Designing a minibinder against an Aureobasidium pullulans CFEM protein

The target is the extracellular membrane protein CFEM domain-containing protein of Aureobasidium pullulans.

Target sequence: MRTFSITMAFAAVGLAAAQSSTTSAVASTTSVCAAQSVLNVCVSQQQASTSQCAGNDYDCLCAGYTNLSVCYNNCPNDPGAYNASQFKTQYCNAASV

Starting binder: DNEKKKKEMKDMRMYQKAMNELFSIIRKFYELKEKIDDEEELEELIEEILDEIVKIYEKFYKKFPNSKNSKFLMKLIQEAVKEIQSQ

This is the structural model for those sequences.
Amino acid sequence: MRTFSITMAFAAVGLAAAQSSTTSAVASTTSVCAAQSVLNVCVSQQQASTSQCAGNDYDCLCAGYTNLSVCYNNCPNDPGAYNASQFKTQYCNAASV
Amino acid sequence: DNEKKKKEMKDMRMYQKAMNELFSIIRKFYELKEKIDDEEELEELIEEILDEIVKIYEKFYKKFPNSKNSKFLMKLIQEAVKEIQSQ
């Protein structure tokens, strides 16, 4: 068995808390929606960050909804993907004027 | 002030690129994993994928070590590593 190569560049100590979905890992899902926890972390981060944008800061809002849309790249059937994409288009168009 | 705005824009653009790269690598992992039946070959794939993920973080951190986006990227990568290692 080859040893897993981890660099000290990031916190490997945080890996111990990974047991939330063993059964889901066995039951393969379509696309990469099986990585739901990655999607959830991504969405939470970007929603919180975007909510701090001023309402007329179109650069901030464009970046926020672009990042939120990226969260769904591997799970395009999630209804949040469409919503994020629509807000991204609206604010990025406003930022470009 | 103008210099601060330019740095923030570059931070945002590089972070968006890093996120896109990360999700592309995750997609690559699952697509390749589906074709692999051999346990040793799967372990080699996981090692290679994790190395690619670490490089994404290192590239971003080198440029923006103190940004909020560096912290977001670290947590996102920790979650991705956890998911991939559980395979």

Every structure here is computed, and every verdict on binding comes from a predicted interface, not a measurement.

1. Q: Is M19->I expected to be affinity-enhancing or affinity-reducing? A: Expected to be enhancing. In binder helix 1, methionine lies against target N67 and V70. Isoleucine keeps V70 and trades polar N67 for C42 as the binder shifts. A compact, branched side chain may suit this nonpolar patch better. The mutant becomes the parent sequence.

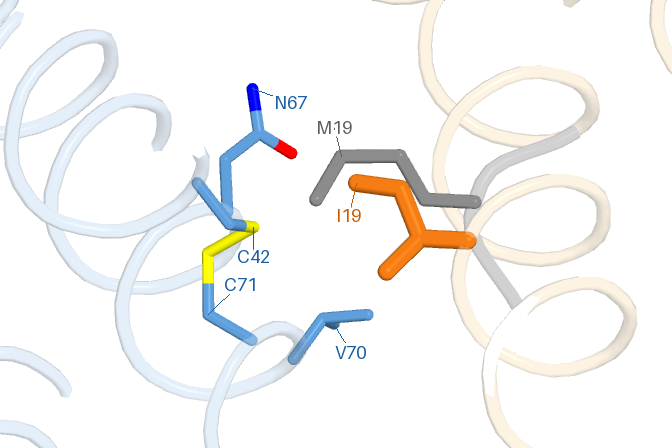
M19->I near target C42, N67, V70 and C71, with the old side chain gray, the new one orange and target residues blue. Each close-up shows one of several predicted models, with close polar atoms joined by dashes; the text counts only contacts that most of the models share.

2. Q: For E58->Q/F72->Y/E83->D, which way does predicted binding move? A: Sharply downward. Binder position 58, in helix 2, has no lasting contact either way. In helix 3, tyrosine meets target Q45 and S49 just as phenylalanine does. The shorter D83 loses glutamate's hydrogen bond to target S37, which may contribute, but the binder also shifts and no substitution is tested alone. The parent sequence stays.

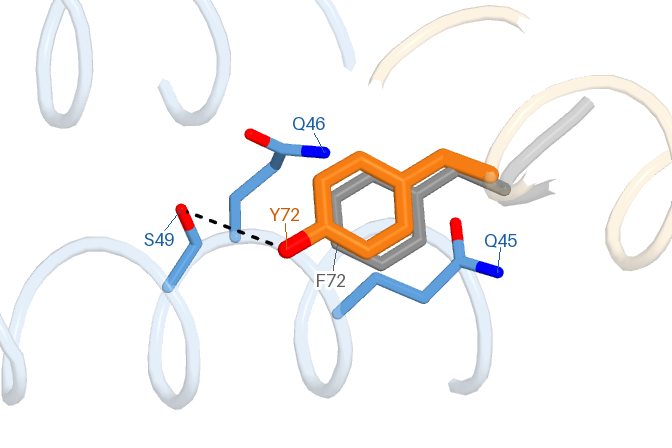
F72->Y beside target Q45, Q46 and S49.

3. Q: After F23->N/F72->N, how well does this binder bind? A: Probably better than before. In helix 1, N23 gives up phenylalanine's packing on target V38 and L39, and hydrogen-bonds with target V70 and N74 through backbone groups. N72 keeps target Q45 but leaves S49. The binder settles differently, and its K5 forms a salt bridge with target D57. The smaller polar side chains may permit this seating, though their shares cannot be separated. Both enter the parent sequence.

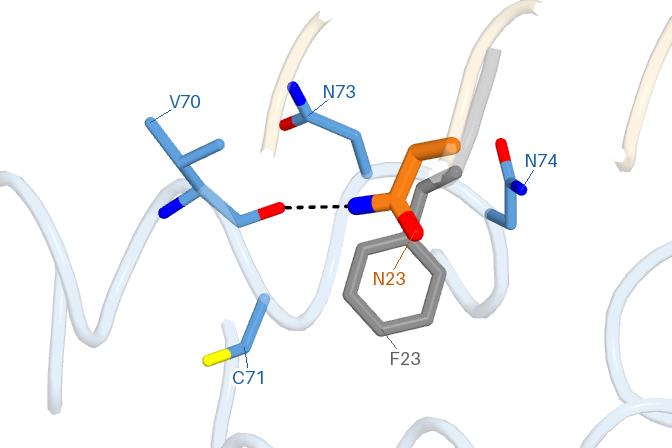
F23->N near target V70, C71, N73 and N74, with the old binder overlaid on the new pose.

4. Q: Is predicted binding gained or reduced with R27->Q/L50->P/E79->K? A: Greatly reduced. In helix 1, Q27 loses arginine's hydrogen bond to target N74. In helix 3, K79 still lies along target S37, V38 and V41 but lacks glutamate's hydrogen bond to S37. Position 50 has no stable contact, yet proline could disrupt binder helix 2. Any of these might be responsible, and none is kept.

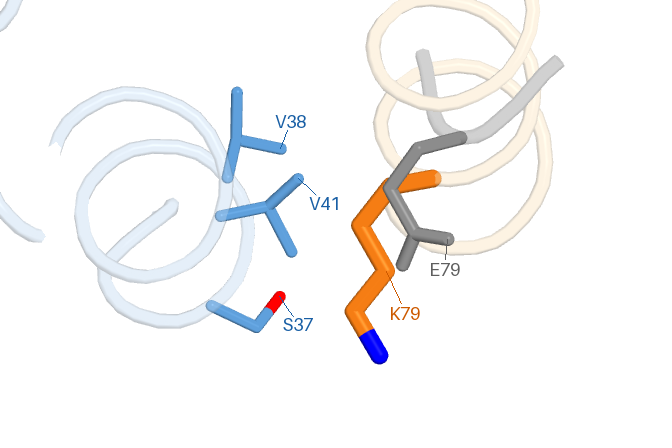
E79->K beside target S37, V38 and V41.

5. Q: Is K5->L expected to be affinity-enhancing or affinity-reducing? A: Expected to be strongly reducing. Near the start of helix 1, lysine pairs with D57 in a target loop. Uncharged leucine finds no lasting partner, and the binder moves. This lone substitution suggests that the salt bridge anchors that end of the helix. K5 stays.

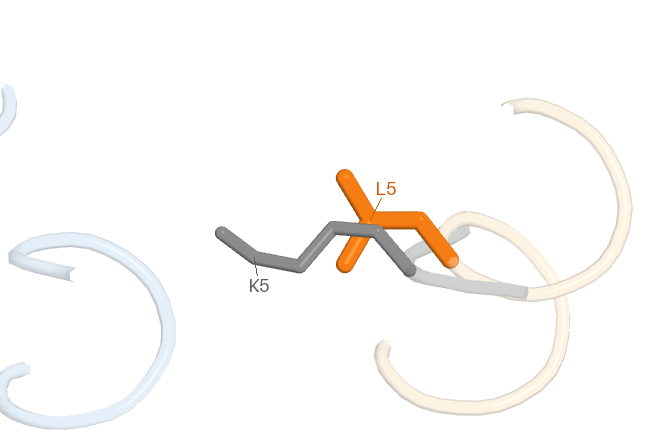
K5->L, with the old binder overlaid on the new pose and no target residue near enough to draw.

6. Q: For R27->P/E34->L/Q87->L, what is the direction of any predicted change in binding? A: Steeply downward. The mutant cannot be placed reliably on the target, so its contacts are unknown. In the parent sequence, R27 hydrogen-bonds to target N74, E34 grazes target S31, and terminal Q87 has no regular partner. Proline inside helix 1 is a plausible but unproven cause. All are discarded.

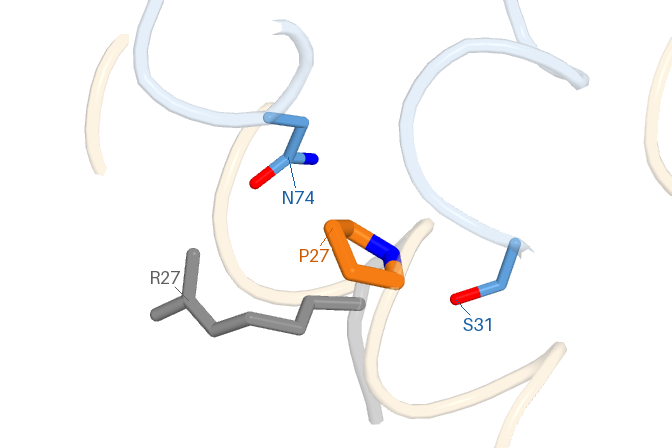
R27->P near target S31 and N74, with the mutant overlaid on the earlier design's pose.

7. Q: After R27->E, how well does this binder bind? A: Probably less well than before. Glutamate only brushes target N74, the hydrogen bond disappears, and the binder shifts. Glutamine also misses this bond in mutant 4, so arginine's reach may matter along with its ability to donate hydrogen bonds. R27 stays.

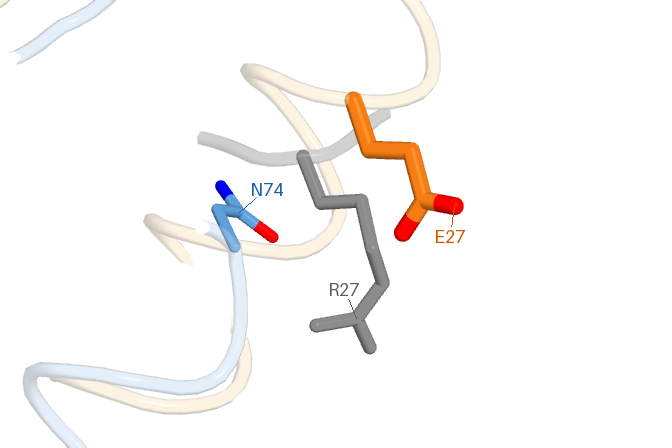
R27->E beside target N74.

8. Q: Is predicted binding gained or reduced with Y30->F/E83->L? A: Gained. In helix 1, F30 rests on target A34 as tyrosine does, and in helix 3, L83 takes over glutamate's contact with target A35. Nonpolar side chains plausibly suit these alanines better. Binder M74, I77 and V81 also gain packing on target F10, so the benefit may be partly indirect. The pair joins the parent sequence.

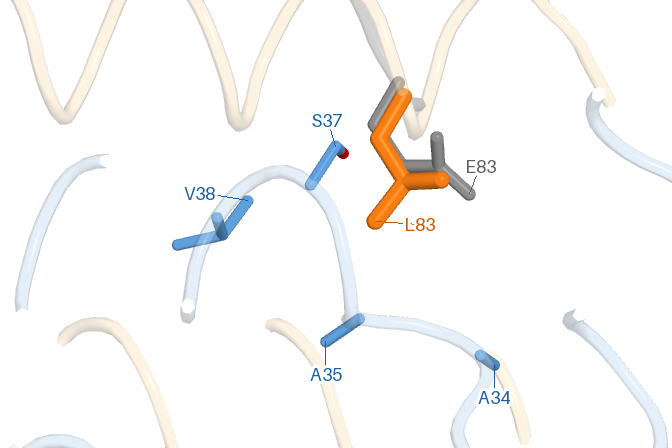
E83->L near target A34, A35, S37 and V38, with the old binder overlaid on the new pose.

9. Q: Is N23->F/Q78->E expected to be affinity-enhancing or affinity-reducing? A: Expected to be strongly reducing. The restored phenylalanine packs widely, including on target V38, L39 and C42, but asparagine's hydrogen bonds vanish. The binder shifts and its K5 separates from target D57. In helix 3, E78 loses glutamine's faint touch on target F10 and V13. Together with mutant 3, this suggests that a bulky ring at 23 forces a poorer seating, although neither mutant isolates it. The parent sequence is retained.

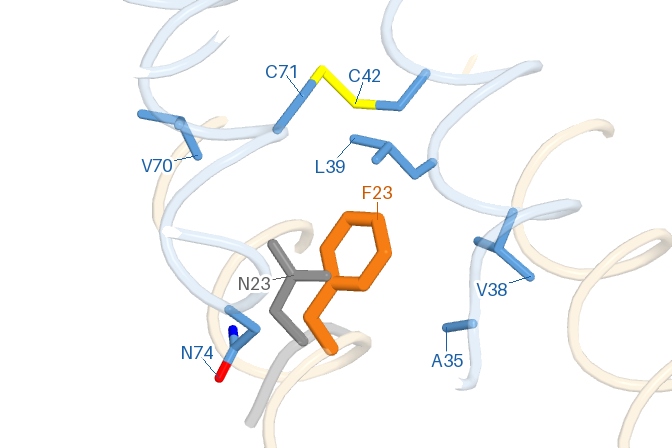
N23->F among target A35, V38, L39, C42, V70, C71 and N74.

10. Q: For K55->R/N72->Y, which way does predicted binding move? A: There is no clear change. Binder position 55, in helix 2, has no persistent contact with either residue. Y72 keeps asparagine's packing and backbone hydrogen bond with target Q45. Phenylalanine makes that bond too, suggesting that the side chain matters little to it. Neither substitution is adopted.

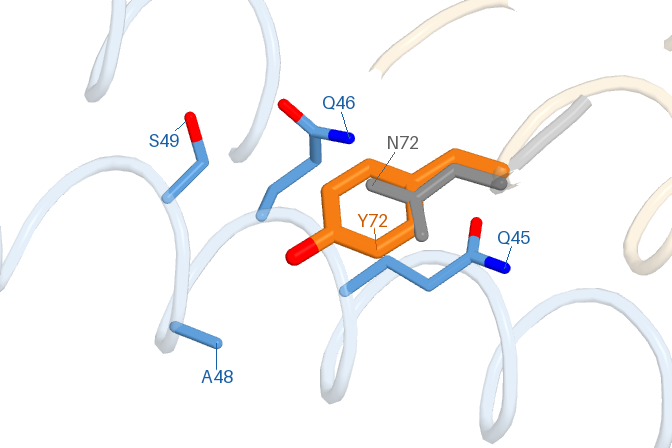
N72->Y near target Q45, Q46, A48 and S49.

11. Q: After M12->Q, how well does this binder bind? A: Probably far less well than before. In helix 1, methionine covers target A63 and shares a backbone hydrogen bond with target N67. Glutamine still bonds to N67 but leaves A63, and the shifted binder loses its contacts with target D57 and D59. A polar amide seems a poor replacement for nonpolar packing here. M12 stays.

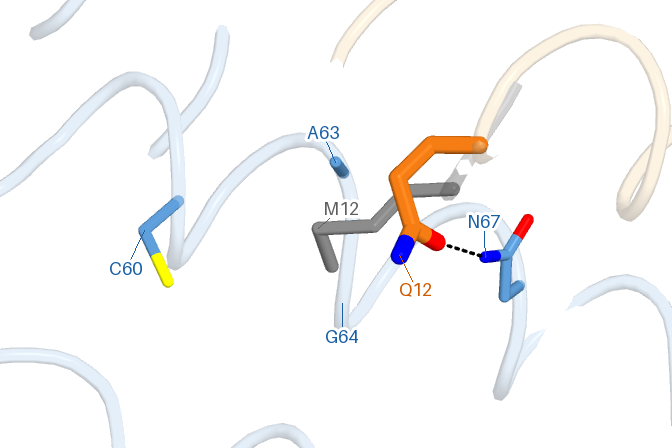
M12->Q near target C60, A63, G64 and N67.

12. Q: Is predicted binding gained or reduced with E8->H/Q16->R/N20->I? A: Gained. All lie in helix 1. H8 skims target C60, where glutamate has no stable contact. R16 keeps glutamine's packing on target T66 and V70 and adds a hydrogen bond to N67. I20 gives up asparagine's bond to target N73 but offers V70 a nonpolar partner. Arginine's length and isoleucine's hydrophobicity may both help, though neither is tested alone. This mutant becomes the parent sequence.

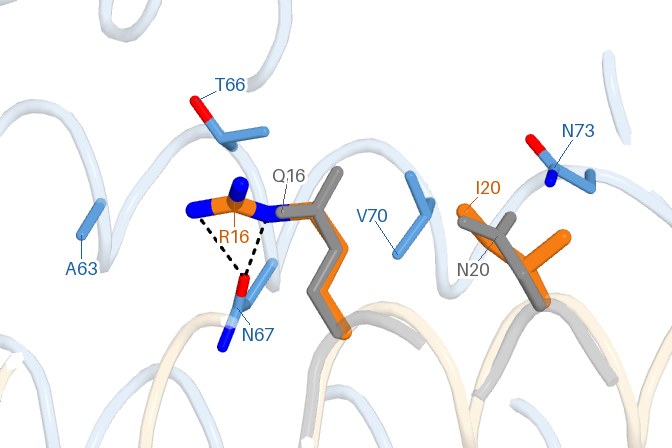
Q16->R and N20->I along target A63, T66, N67, V70 and N73.

13. Q: Is E58->N/Q85->N expected to be affinity-enhancing or affinity-reducing? A: Expected to be neither. Binder position 58 swaps a faint contact with target M1 for one with T3. Near the end of helix 3, N85 bonds to the backbone of target G14, whereas glutamine only grazes F10 and V13. These peripheral contacts appear to add little, and the parent sequence stays.

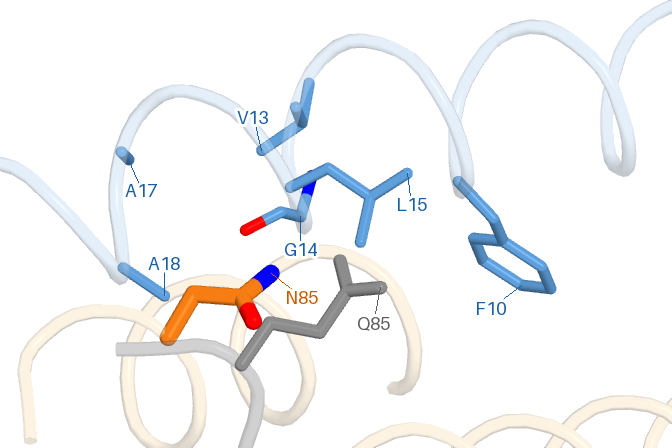
Q85->N near target F10, V13 and G14.

14. Q: For L76->E, what is the direction of any predicted change in binding? A: Sharply downward. In helix 3, leucine nestles against target V38, V41 and C42. Glutamate holds no lasting contact, and the binder adopts a different pose altogether. Burying a charge against this hydrophobic patch is probably too costly. L76 stays.

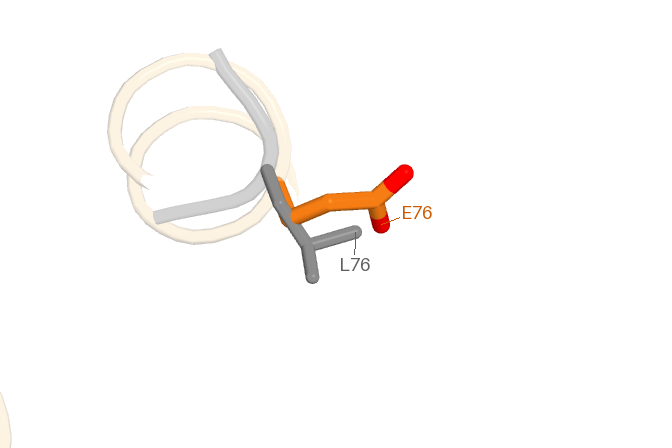
L76->E, with the old binder overlaid on the new pose and no target residue near enough to draw.

15. Q: After L76->F/E79->T, how well does this binder bind? A: Probably less well than before. F76 keeps target V38 and C42 but loses V41. T79 keeps glutamate's packing without its hydrogen bond to target S37, and binder I19 and K75 also lose contacts. An oversized ring, the missing bond or both could explain the decline. Neither substitution is kept.

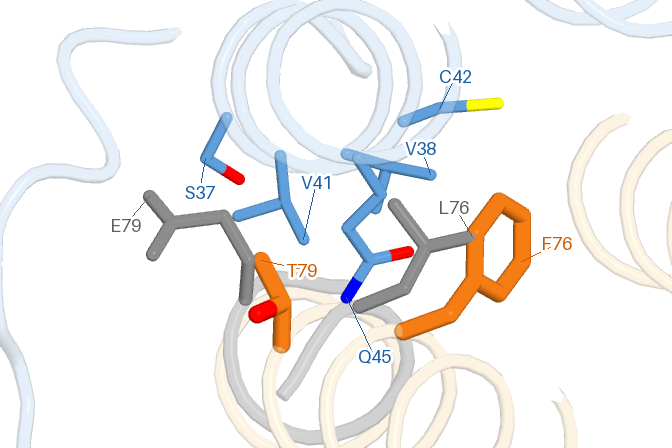
L76->F/E79->T against target S37, V38, V41, C42 and Q45.

16. Q: Is predicted binding gained or reduced with K5->R/V54->W? A: Neither; it is essentially unchanged. R5 preserves the salt bridge to target D57 and also reaches D59. In helix 2, W54 loses valine's slight contact with target I6. Either positive residue appears to serve at position 5. The parent sequence stays.

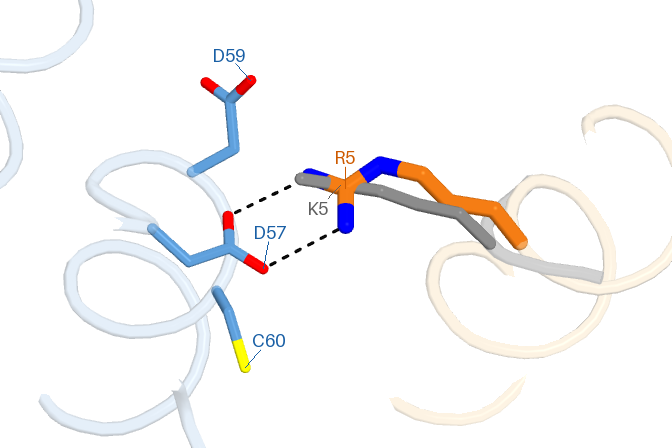
K5->R near target D57, D59 and C60.

17. Q: Is Y15->L/L83->F expected to be affinity-enhancing or affinity-reducing? A: Expected to be neither. In helix 1, leucine loses tyrosine's hydrogen bond to target Q45 and most of its contact with Q46. F83 extends leucine's packing from target A35 to A34 and V38. The binder shifts, and gains and losses may cancel. Neither substitution is carried forward.

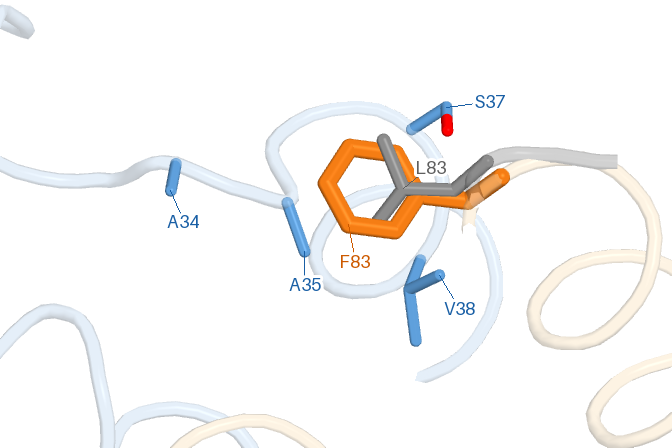
L83->F near target A34, A35, S37 and V38.

18. Q: For K5->E/I19->P, which way does predicted binding move? A: Steeply downward. E5 puts a negative charge beside target D57, replacing attraction with likely repulsion. Isoleucine packs on target C42, Q46, V70 and C71, whereas P19 only grazes C42 and V70 and may bend helix 1. Either could do serious damage, and both are discarded.

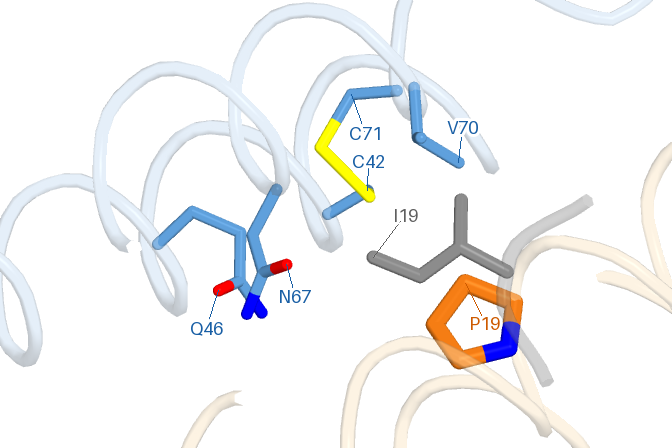
I19->P near target C42, Q46, N67, V70 and C71.

The best design overall is mutant 12, which also carries the substitutions of mutants 1, 3 and 8. Its interface is modelled with confidence, and it is predicted to bind far better than the starting binder.

Final sequence: DNEKKKKHMKDMRMYRKAIIELNSIIRKFFELKEKIDDEEELEELIEEILDEIVKIYEKFYKKFPNSKNSKNLMKLIQEAVKLIQSQ

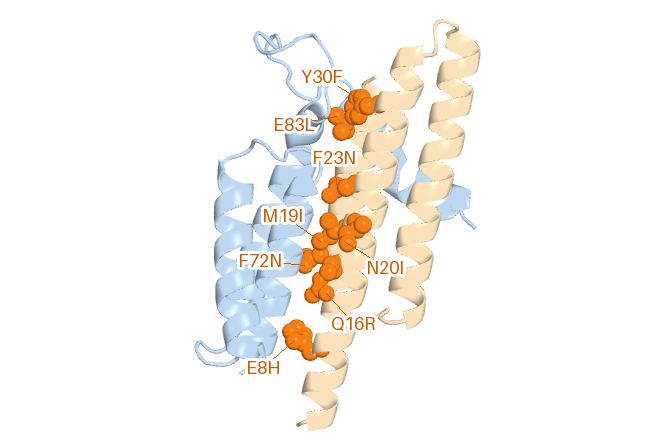
The whole final complex, with the target pale blue, the binder pale orange and side chains that differ from the start as orange spheres.

The predictions favor a binder whose helices 1 and 3 cover the target's nonpolar patches, with polar contacts around them. Substitutions made alone give the firmest evidence: a positive charge at binder position 5 for target D57, methionine at 12 for A63, isoleucine at 19 for C42 and V70, arginine at 27 for N74, and leucine at 76 for V38, V41 and C42.

Combined substitutions more tentatively favor arginine at binder position 16 for target N67, asparagine at 23 for V70 and N74, glutamate at 79 for S37, and nonpolar residues at 20, 30 and 83 for V70, A34 and A35 respectively. Binder position 72 appears tolerant. The predictions argue against losing the positive charge at 5, putting glutamine at 12, or placing glutamate at 27 or 76, and less directly against phenylalanine at 23 or proline within the binder's helices.